The binder covered a mostly helical face of the quinol monooxygenase YgiN from Thermoactinomycetaceae, where lysines and glutamates lay among hydrophobic side chains, and reached onto a neighboring strand. It was a 119-residue nanobody, numbered here sequentially along the chain. All complexes were modeled and all binding outcomes predicted, with nothing measured.

Target sequence: MNTHFGMYVKFTSHKGKRDLLVKELLTAAKNLQSIEGCLLYIINSSSSDENTVWVTEVWESPEAHKASLLLEESKAAIERAKNLIISVESIELSTIGGKGL

Starting nanobody: EVQLVESGGGVVQPGGSLRLSCAASGSLAEFGIAAWYRQAPGKQRELVALIFSSESTKSADSVKGRFTISRVNAKDTVYLQMNSLRPEDTALYYCYMFKDYLIGYEEYWGQGTLVTVSS

A model of the two together, with the target as the first chain:
């Protein structure tokens, strides 16, 4: 059994707010470095859409991801990011493996 | 606007048992995490046990093997079975429920139920 819980998350920012959103997401990524259940958290700006950020996430389990949201740092990051974001979409995946894991 | 109502607290001797109940006014099935926290006098509030909608659980090391959290979605109720109680378990016990969204979250706290373990 070597699959993990993966997510592709698409953030659409308000016009002019993408760089601020990236800063908040990078802060979240730093806070996750000490979290054992988070295996990968990569922030990507869209090359073709100036208001889009994609995040590639891999977690040990859906429960590990959900438990991370109880952290005060995570709640604070959500509160700071709310006003930068028009919408969020996600695709849930079973991560089988690959370079970087 | 979910209300959480705890019951089952009281005074018990060391080694005794209590079962705490937390009734939710809304659908418990909508909450991905339900939990019990406690706060002893002069201490910070601490997680005692949590249960996911999958019914997987986690407990603080200080209560492992003695406390069991469970949820019954059909009754919209979360339980904490506390066995082999010790004086250091004396605290105000709070029910907590958490629902996350892609952008945001909702969290709800009960008012607390007092557990006193004393001889």

At the outset, binder Ile33, Phe52, Ser54, Phe98 and Asp100 gathered around the target's helical stretch from Glu63 to Leu70. Binder Tyr96, Tyr105 and Glu107 met target Lys75, while binder Leu102 and Ile103 rested on the strand at target Val88. Each step made replacements in the current lead, initially this starting design, and was compared with it.

## Step 1

Together, p.Ile103Phe, p.Gly104Asp and p.Glu106Asp left the nanobody an equally good binder in the prediction. In CDR3, Ile103 had touched target Ser87 and Val88, whereas the larger phenylalanine reached a hydrophobic patch of target Phe11, Ile78, Ala81, Ile85 and Val88. Binder Asp104 formed a salt bridge with target Lys82 but sat near the like-charged Glu79, perhaps offsetting the benefit. Position 106 had no steady contact with either side chain.

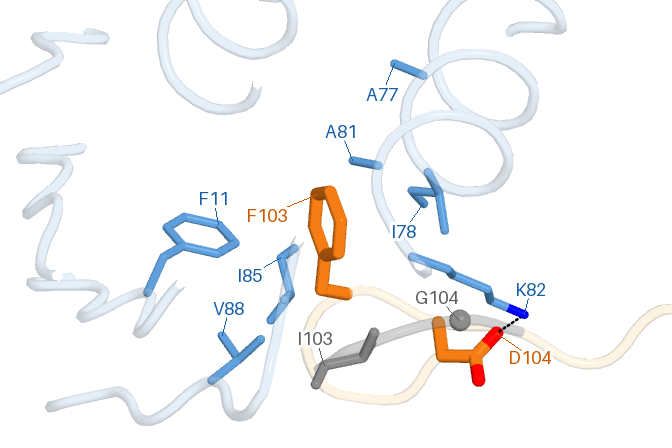
Close-up of p.Ile103Phe and p.Gly104Asp near target Phe11, Ile78, Lys82 and Val88, with old side chains gray, new ones orange and target residues blue. Each close-up shows one of several predicted models, with close polar atoms joined by dashes; a bond that most other predictions lack is treated as absent in the text.

## Step 2

For the binder carrying p.Gly32Ala, p.Ile33Phe and p.Tyr96Val, predicted association was strongly disfavored relative to the current lead. No reliable pose emerged. Binder Ile33 had packed against target Lys66 and Leu70, and Tyr96 had lain on Leu70 while hydrogen-bonding to Lys75. Valine cannot make that side-chain bond and phenylalanine may have crowded the helix, but the effects could not be separated.

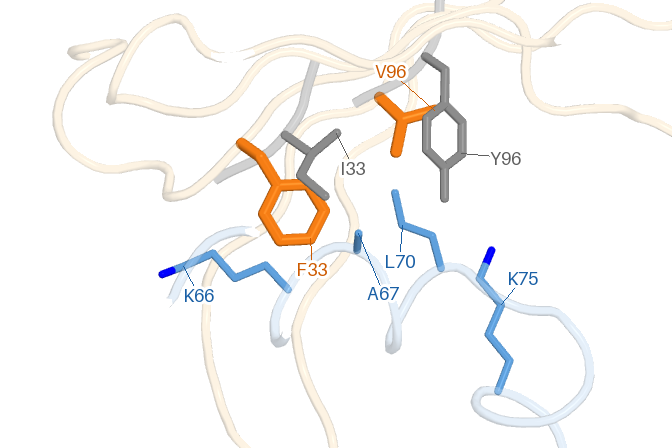
Close-up of p.Ile33Phe and p.Tyr96Val with target Lys66, Leu70 and Lys75.

## Step 3

As for p.Lys58Arg with p.Gly104Asp, the design was predicted to bind about as well as before. Binder Arg58 in CDR2 only grazed target Glu63, Ala64 and Ala67. Where Gly104 had brushed target Ile78, the aspartate again met both an attractive Lys82 and a repulsive Glu79.

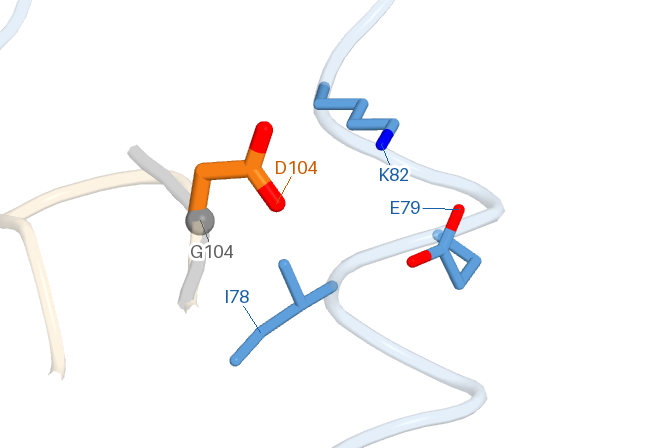
Close-up of p.Gly104Asp with target Ile78, Glu79 and Lys82.

## Step 4

After p.Ile103Phe and p.Gly104Asp, computed affinity was level with the current lead. Binder Phe103 occupied the hydrophobic patch, this time reaching target Leu25 too, and Asp104 paired with target Lys82. Binder Leu102 also spread along the strand to target Glu89 and Ser90. The broader interface did not by itself bring a predicted gain.

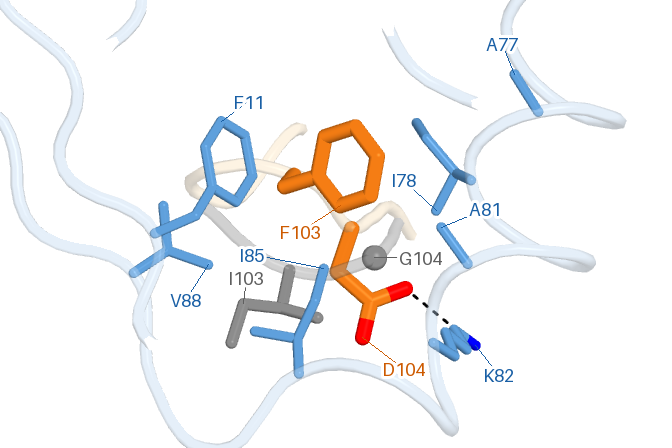
Close-up of p.Ile103Phe and p.Gly104Asp with target Phe11, Ile78, Ala81, Lys82 and Val88.

## Step 5

The pair p.Ser56Arg and p.Asp100Gly left a far weaker predicted binder, which could not be placed on the target with confidence. Binder Asp100 had formed a salt bridge with target Lys66 and packed on Leu69. Glycine offers neither interaction and can loosen a loop. The bulky arginine, replacing a serine that skimmed target Glu63, may also have contributed.

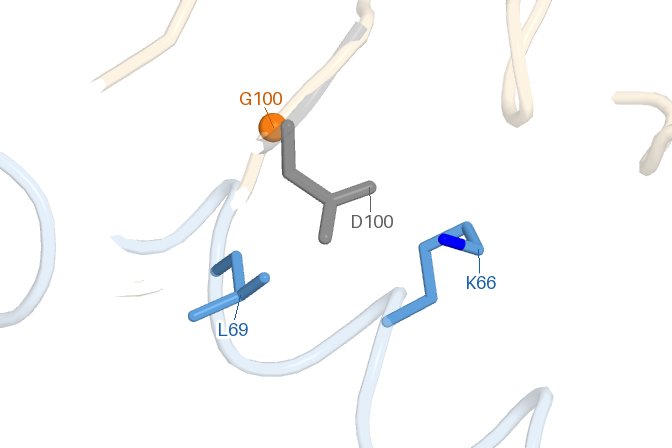
Close-up of p.Asp100Gly with target Lys66 and Leu69, the variant laid onto the earlier design's pose.

## Step 6

With p.Leu28Ile and p.Ile103Phe, modeled association was on par with the current lead. Binder position 28 in CDR1 made no lasting contact before or after. Phe103 again reached from target Val88 across to Phe11 and Ile78, also touching Lys82. Since Asp104 was absent, its repulsion could not be the whole reason the extra packing had gone unrewarded.

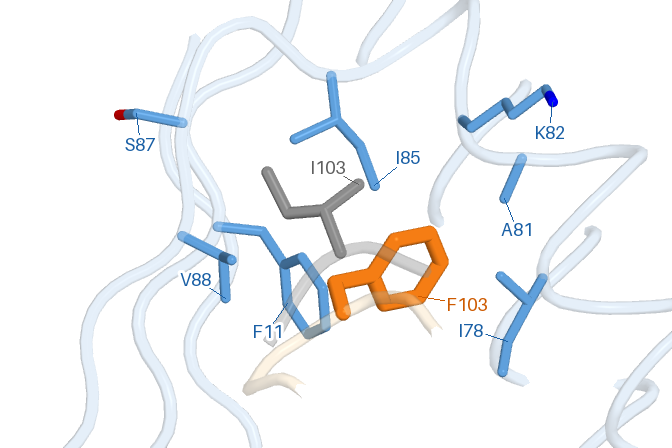
Close-up of p.Ile103Phe with target Phe11, Ile78, Ala81, Ile85 and Val88.

## Step 7

Given p.Gly32Gln and p.Leu102Ile, the design ended up binding worse in the prediction. Binder Gln32 hardly met target Lys66, just like the glycine, and Ile102 rested on target Val88 as the leucine had. The contacts did not explain the loss.

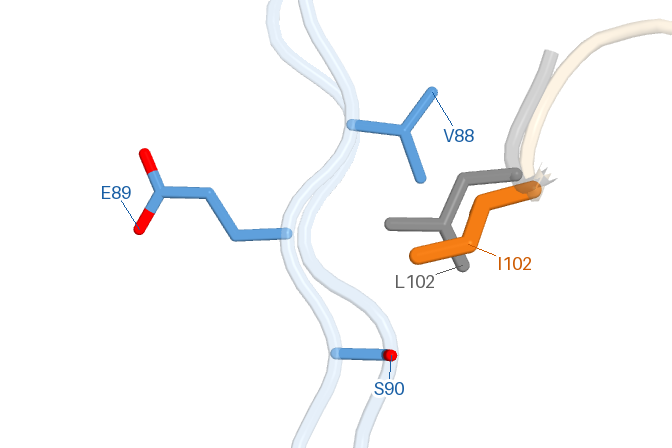
Close-up of p.Leu102Ile with target Val88, Glu89 and Ser90.

## Step 8

After p.Gly32Asn, p.Glu55Asp and p.Gly104Asp, the binder showed parity in predicted affinity with the current lead. Binder Asn32 packed against target Lys66, though with no charge to complement it. Position 55 remained without steady contact, its neighbor Ser56 settled against target Glu63, and Asp104 took its usual place by target Glu79 and Lys82.

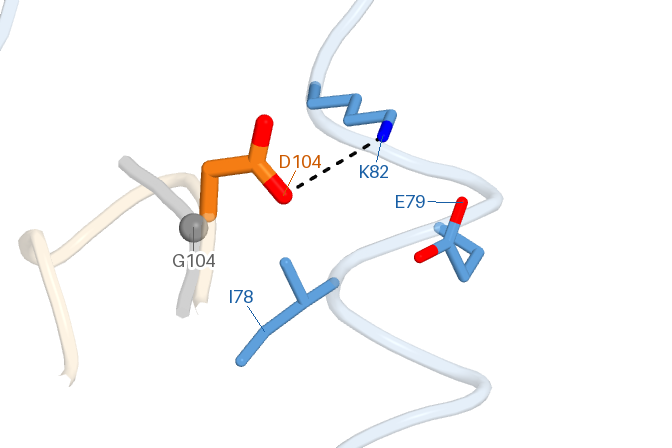
Close-up of p.Gly104Asp beside target Ile78, Glu79 and Lys82.

## Step 9

Combining p.Ser54Tyr, p.Ser56Asn and p.Tyr96Arg left a much weaker binder by prediction, with no dependable pose. Binder Ser54 had hydrogen-bonded to target Glu63, where a tyrosine may have been too large. Arginine at 96 would have traded the ring on target Leu70 for a positive charge near Lys75. Either could have hurt, as could the asparagine.

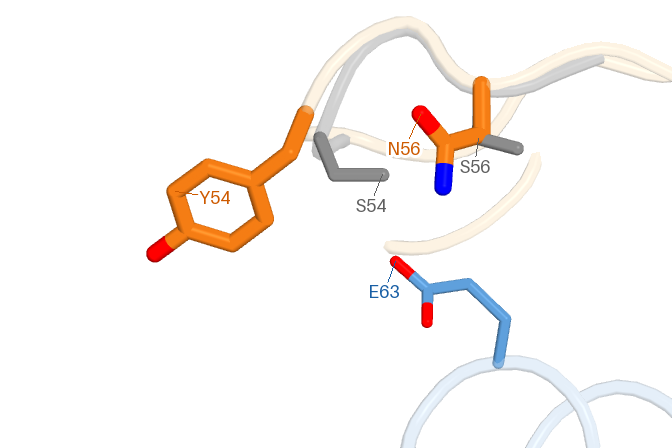
Close-up of p.Ser54Tyr and p.Ser56Asn with target Glu63, the variant laid onto the earlier design's pose.

## Step 10

For the binder carrying p.Glu30Asp and p.Ile103Phe, computed association matched the current lead. Neither acid at binder position 30 engaged the target steadily. Phe103 once more gave up target Ser87 for the patch around Phe11, Ile78 and Ile85, a reproducible placement with no clear predicted benefit in this background.

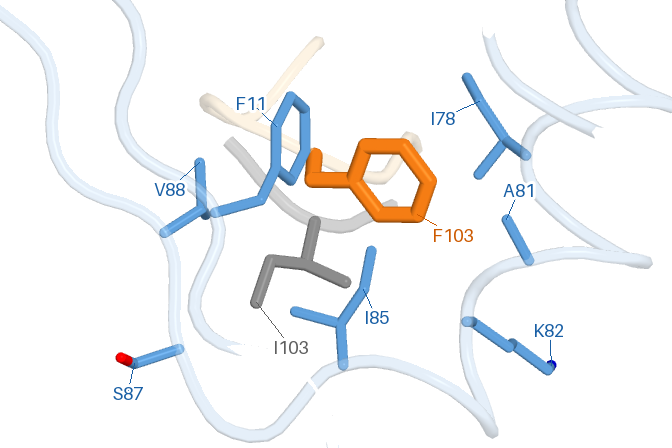
Close-up of p.Ile103Phe among target Phe11, Ile78, Ile85, Ser87 and Val88.

## Step 11

As for p.Gly32Asp, p.Ile103Phe and p.Gly104Asp, the design was predicted to bind better, and it became the current lead with all three carried forward. Binder Asp32 packed on target Lys66 and formed a salt bridge with it, where glycine had scarcely reached. Phe103 and Asp104 behaved as before.

Step 4 had differed only in lacking Asp32, so this replacement made the difference in that background. Charge pairing was a plausible reason, since the neutral Asn32 had packed there in step 8 without a predicted gain. Whether Asp32 needed the two CDR3 replacements was untested.

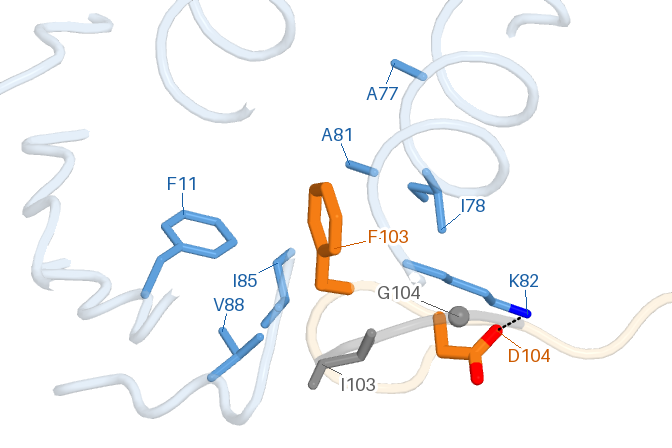
Close-up of p.Ile103Phe and p.Gly104Asp against target Phe11, Ile78, Lys82, Ile85 and Val88.

## Step 12

After p.Asp32Trp, p.Ser54His and p.Glu107Trp, predicted affinity fell far below the current lead, and modeling found no trustworthy pose. Binder Asp32 and Glu107 had paired with target Lys66 and Lys75 respectively, and Ser54 had bonded to target Glu63. Rings replaced all these smaller polar groups at once, so lost charge and added bulk were both possible causes.

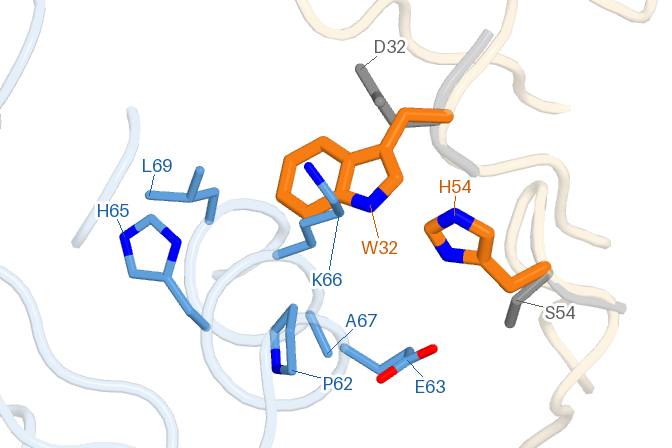
Close-up of p.Asp32Trp and p.Ser54His near target Glu63, Lys66 and Leu69, the variant laid onto the earlier design's pose.

## Step 13

The replacements p.Glu55Asp and p.Tyr101Leu left a stronger predicted binder, and both were carried forward in the new current lead. Neither binder position, 55 in CDR2 or 101 in CDR3, had steady target contact before or after, so the contacts offered no explanation. An effect on loop shape was conceivable, but neither replacement was tested alone.

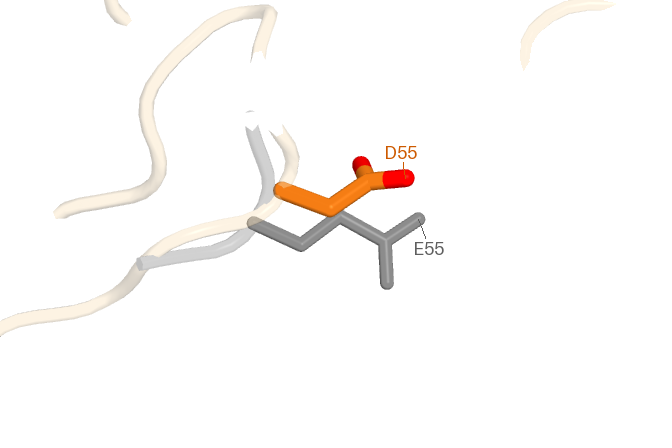
Close-up of p.Glu55Asp, with no target residue close enough to be drawn.

## Step 14

With p.Phe52Tyr and p.Tyr105Trp, modeled association was disfavored relative to the current lead. Binder Tyr52 kept target Glu63 and Ala67 but lost the phenylalanine's packing on Lys66. Trp105 still lay on target Lys75 and Ile78, yet merely packed against Glu79, to which Tyr105 had hydrogen-bonded in the current lead. Binder Phe103 also lost target Leu25. Keeping both positions aromatic was apparently not enough.

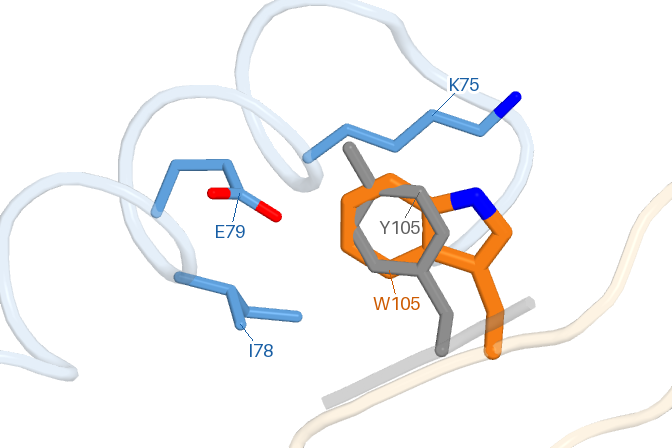
Close-up of p.Tyr105Trp with target Lys75, Ile78 and Glu79.

## Step 15

Given p.Lys58Arg and p.Glu106Asp, the design was expected to bind about as well as before. Binder Arg58 just brushed target Glu63, Ala64 and Ala67, and position 106 still had no steady partner. Both replacements preserved charge outside the main interface, which fitted the unchanged outcome.

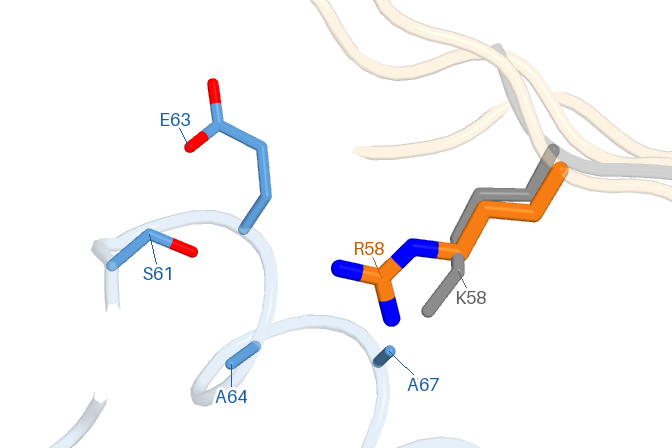
Close-up of p.Lys58Arg with target Glu63, Ala64 and Ala67.

## Step 16

After p.Ile33Pro, p.Leu50Phe and p.Leu102Tyr, the binder showed a large loss in predicted affinity relative to the current lead. Its pose shifted. Binder Pro33 kept target Leu70 but lost Lys66, and Tyr102 gave up the leucine's hold on target Val88, Glu89 and Ser90. The salt bridge from binder Asp100 to target Lys66 also broke.

Binder Phe50 gained packing on target Ala67 and Leu70, and framework residues Tyr37 and Arg45 found new partners, including the backbone of target Leu70 and the side chain of Glu72. These evidently did not compensate.

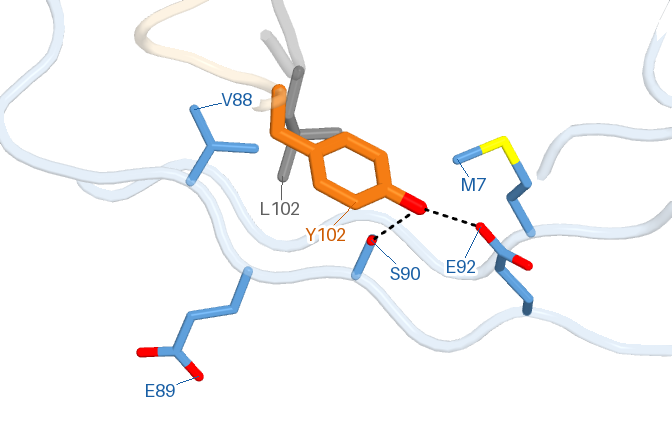
Close-up of p.Leu102Tyr with target Val88, Glu89 and Ser90.

## Step 17

Together, p.Asp32Gln and p.Phe52Leu left a far weaker binder in the prediction. Binder Gln32 still packed on target Lys66 but lacked the negative charge. Leu52 retained only target Glu63, losing the ring's contacts with Lys66 and Ala67, and binder Ile33 also slipped off Lys66. Both replacements plausibly eroded the grip on the same lysine.

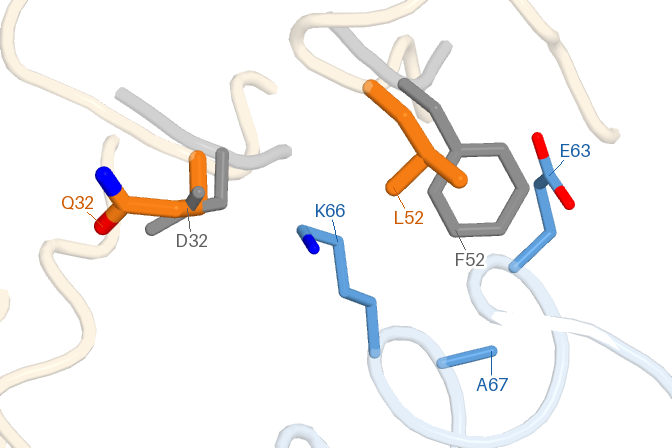
Close-up of p.Phe52Leu and p.Asp32Gln with target Glu63, Lys66 and Ala67.

## Step 18

For the binder carrying p.Phe98Thr and p.Asp104Leu, predicted association was heavily disfavored relative to the current lead. Binder Phe98 had covered target Leu69 and Leu70, whereas the small, polar threonine made no steady contact. Leu104 packed on target Lys82 without the salt bridge. Binder Phe52, Asp100 and Leu102 also lost some packing while Tyr37 and Arg45 engaged, suggesting a disturbance well beyond the replaced positions.

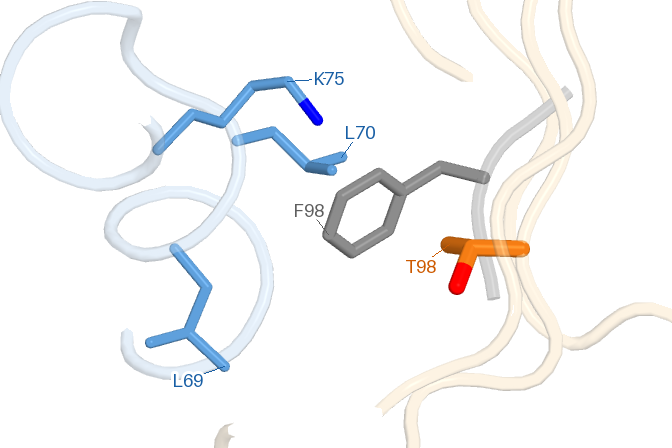
Close-up of p.Phe98Thr with target Leu69, Leu70 and Lys75.

## The final design and what the predictions favored

The best design overall came from step 13 and carried p.Gly32Asp, p.Glu55Asp, p.Tyr101Leu, p.Ile103Phe and p.Gly104Asp. It was predicted to bind far better than the starting nanobody, with a confidently modeled interface.

Final nanobody: EVQLVESGGGVVQPGGSLRLSCAASGSLAEFDIAAWYRQAPGKQRELVALIFSSDSTKSADSVKGRFTISRVNAKDTVYLQMNSLRPEDTALYYCYMFKDLLFDYEEYWGQGTLVTVSS

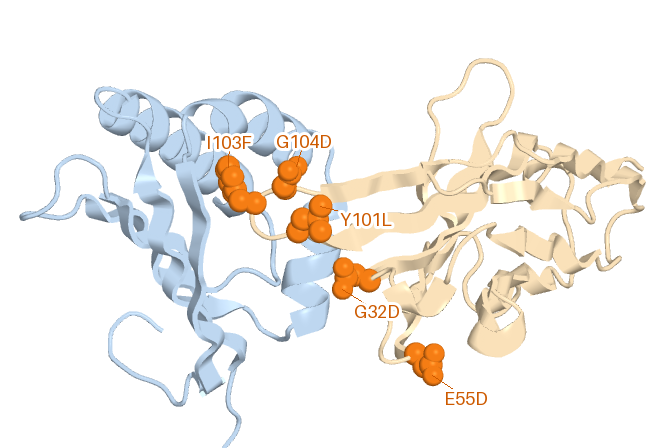
The whole final complex, with the target pale blue, the binder pale orange and side chains that differ from the start as orange spheres.

The predictions favored surrounding target Lys66 with acids at binder positions 32 and 100 and with packing from Ile33 and Phe52. Asp32 had the best-isolated benefit, although in the final model it only packed on the lysine and Asp100 supplied the salt bridge. Nearby, the favored arrangement kept a small hydrogen-bonding Ser54 at target Glu63, and the rings of Tyr96 and Phe98 over the leucines of that helix.

Farther along, it kept binder Tyr96, Tyr105 and Glu107 around target Lys75, with the Tyr105 hydroxyl reaching Glu79, and Leu102 along the strand. Phe103 fitted the hydrophobic patch and Asp104 paired with target Lys82, but they brought no predicted gain without Asp32. Asp55 and Leu101 helped the prediction as a pair, for reasons unknown.

The predictions disfavored designs that removed the acids facing target lysines, shrank Phe52 or Phe98, put rings at position 54, or replaced Ile33, Tyr96, Leu102 or Tyr105. Those replacements always came in combination, so each individual warning remained an inference.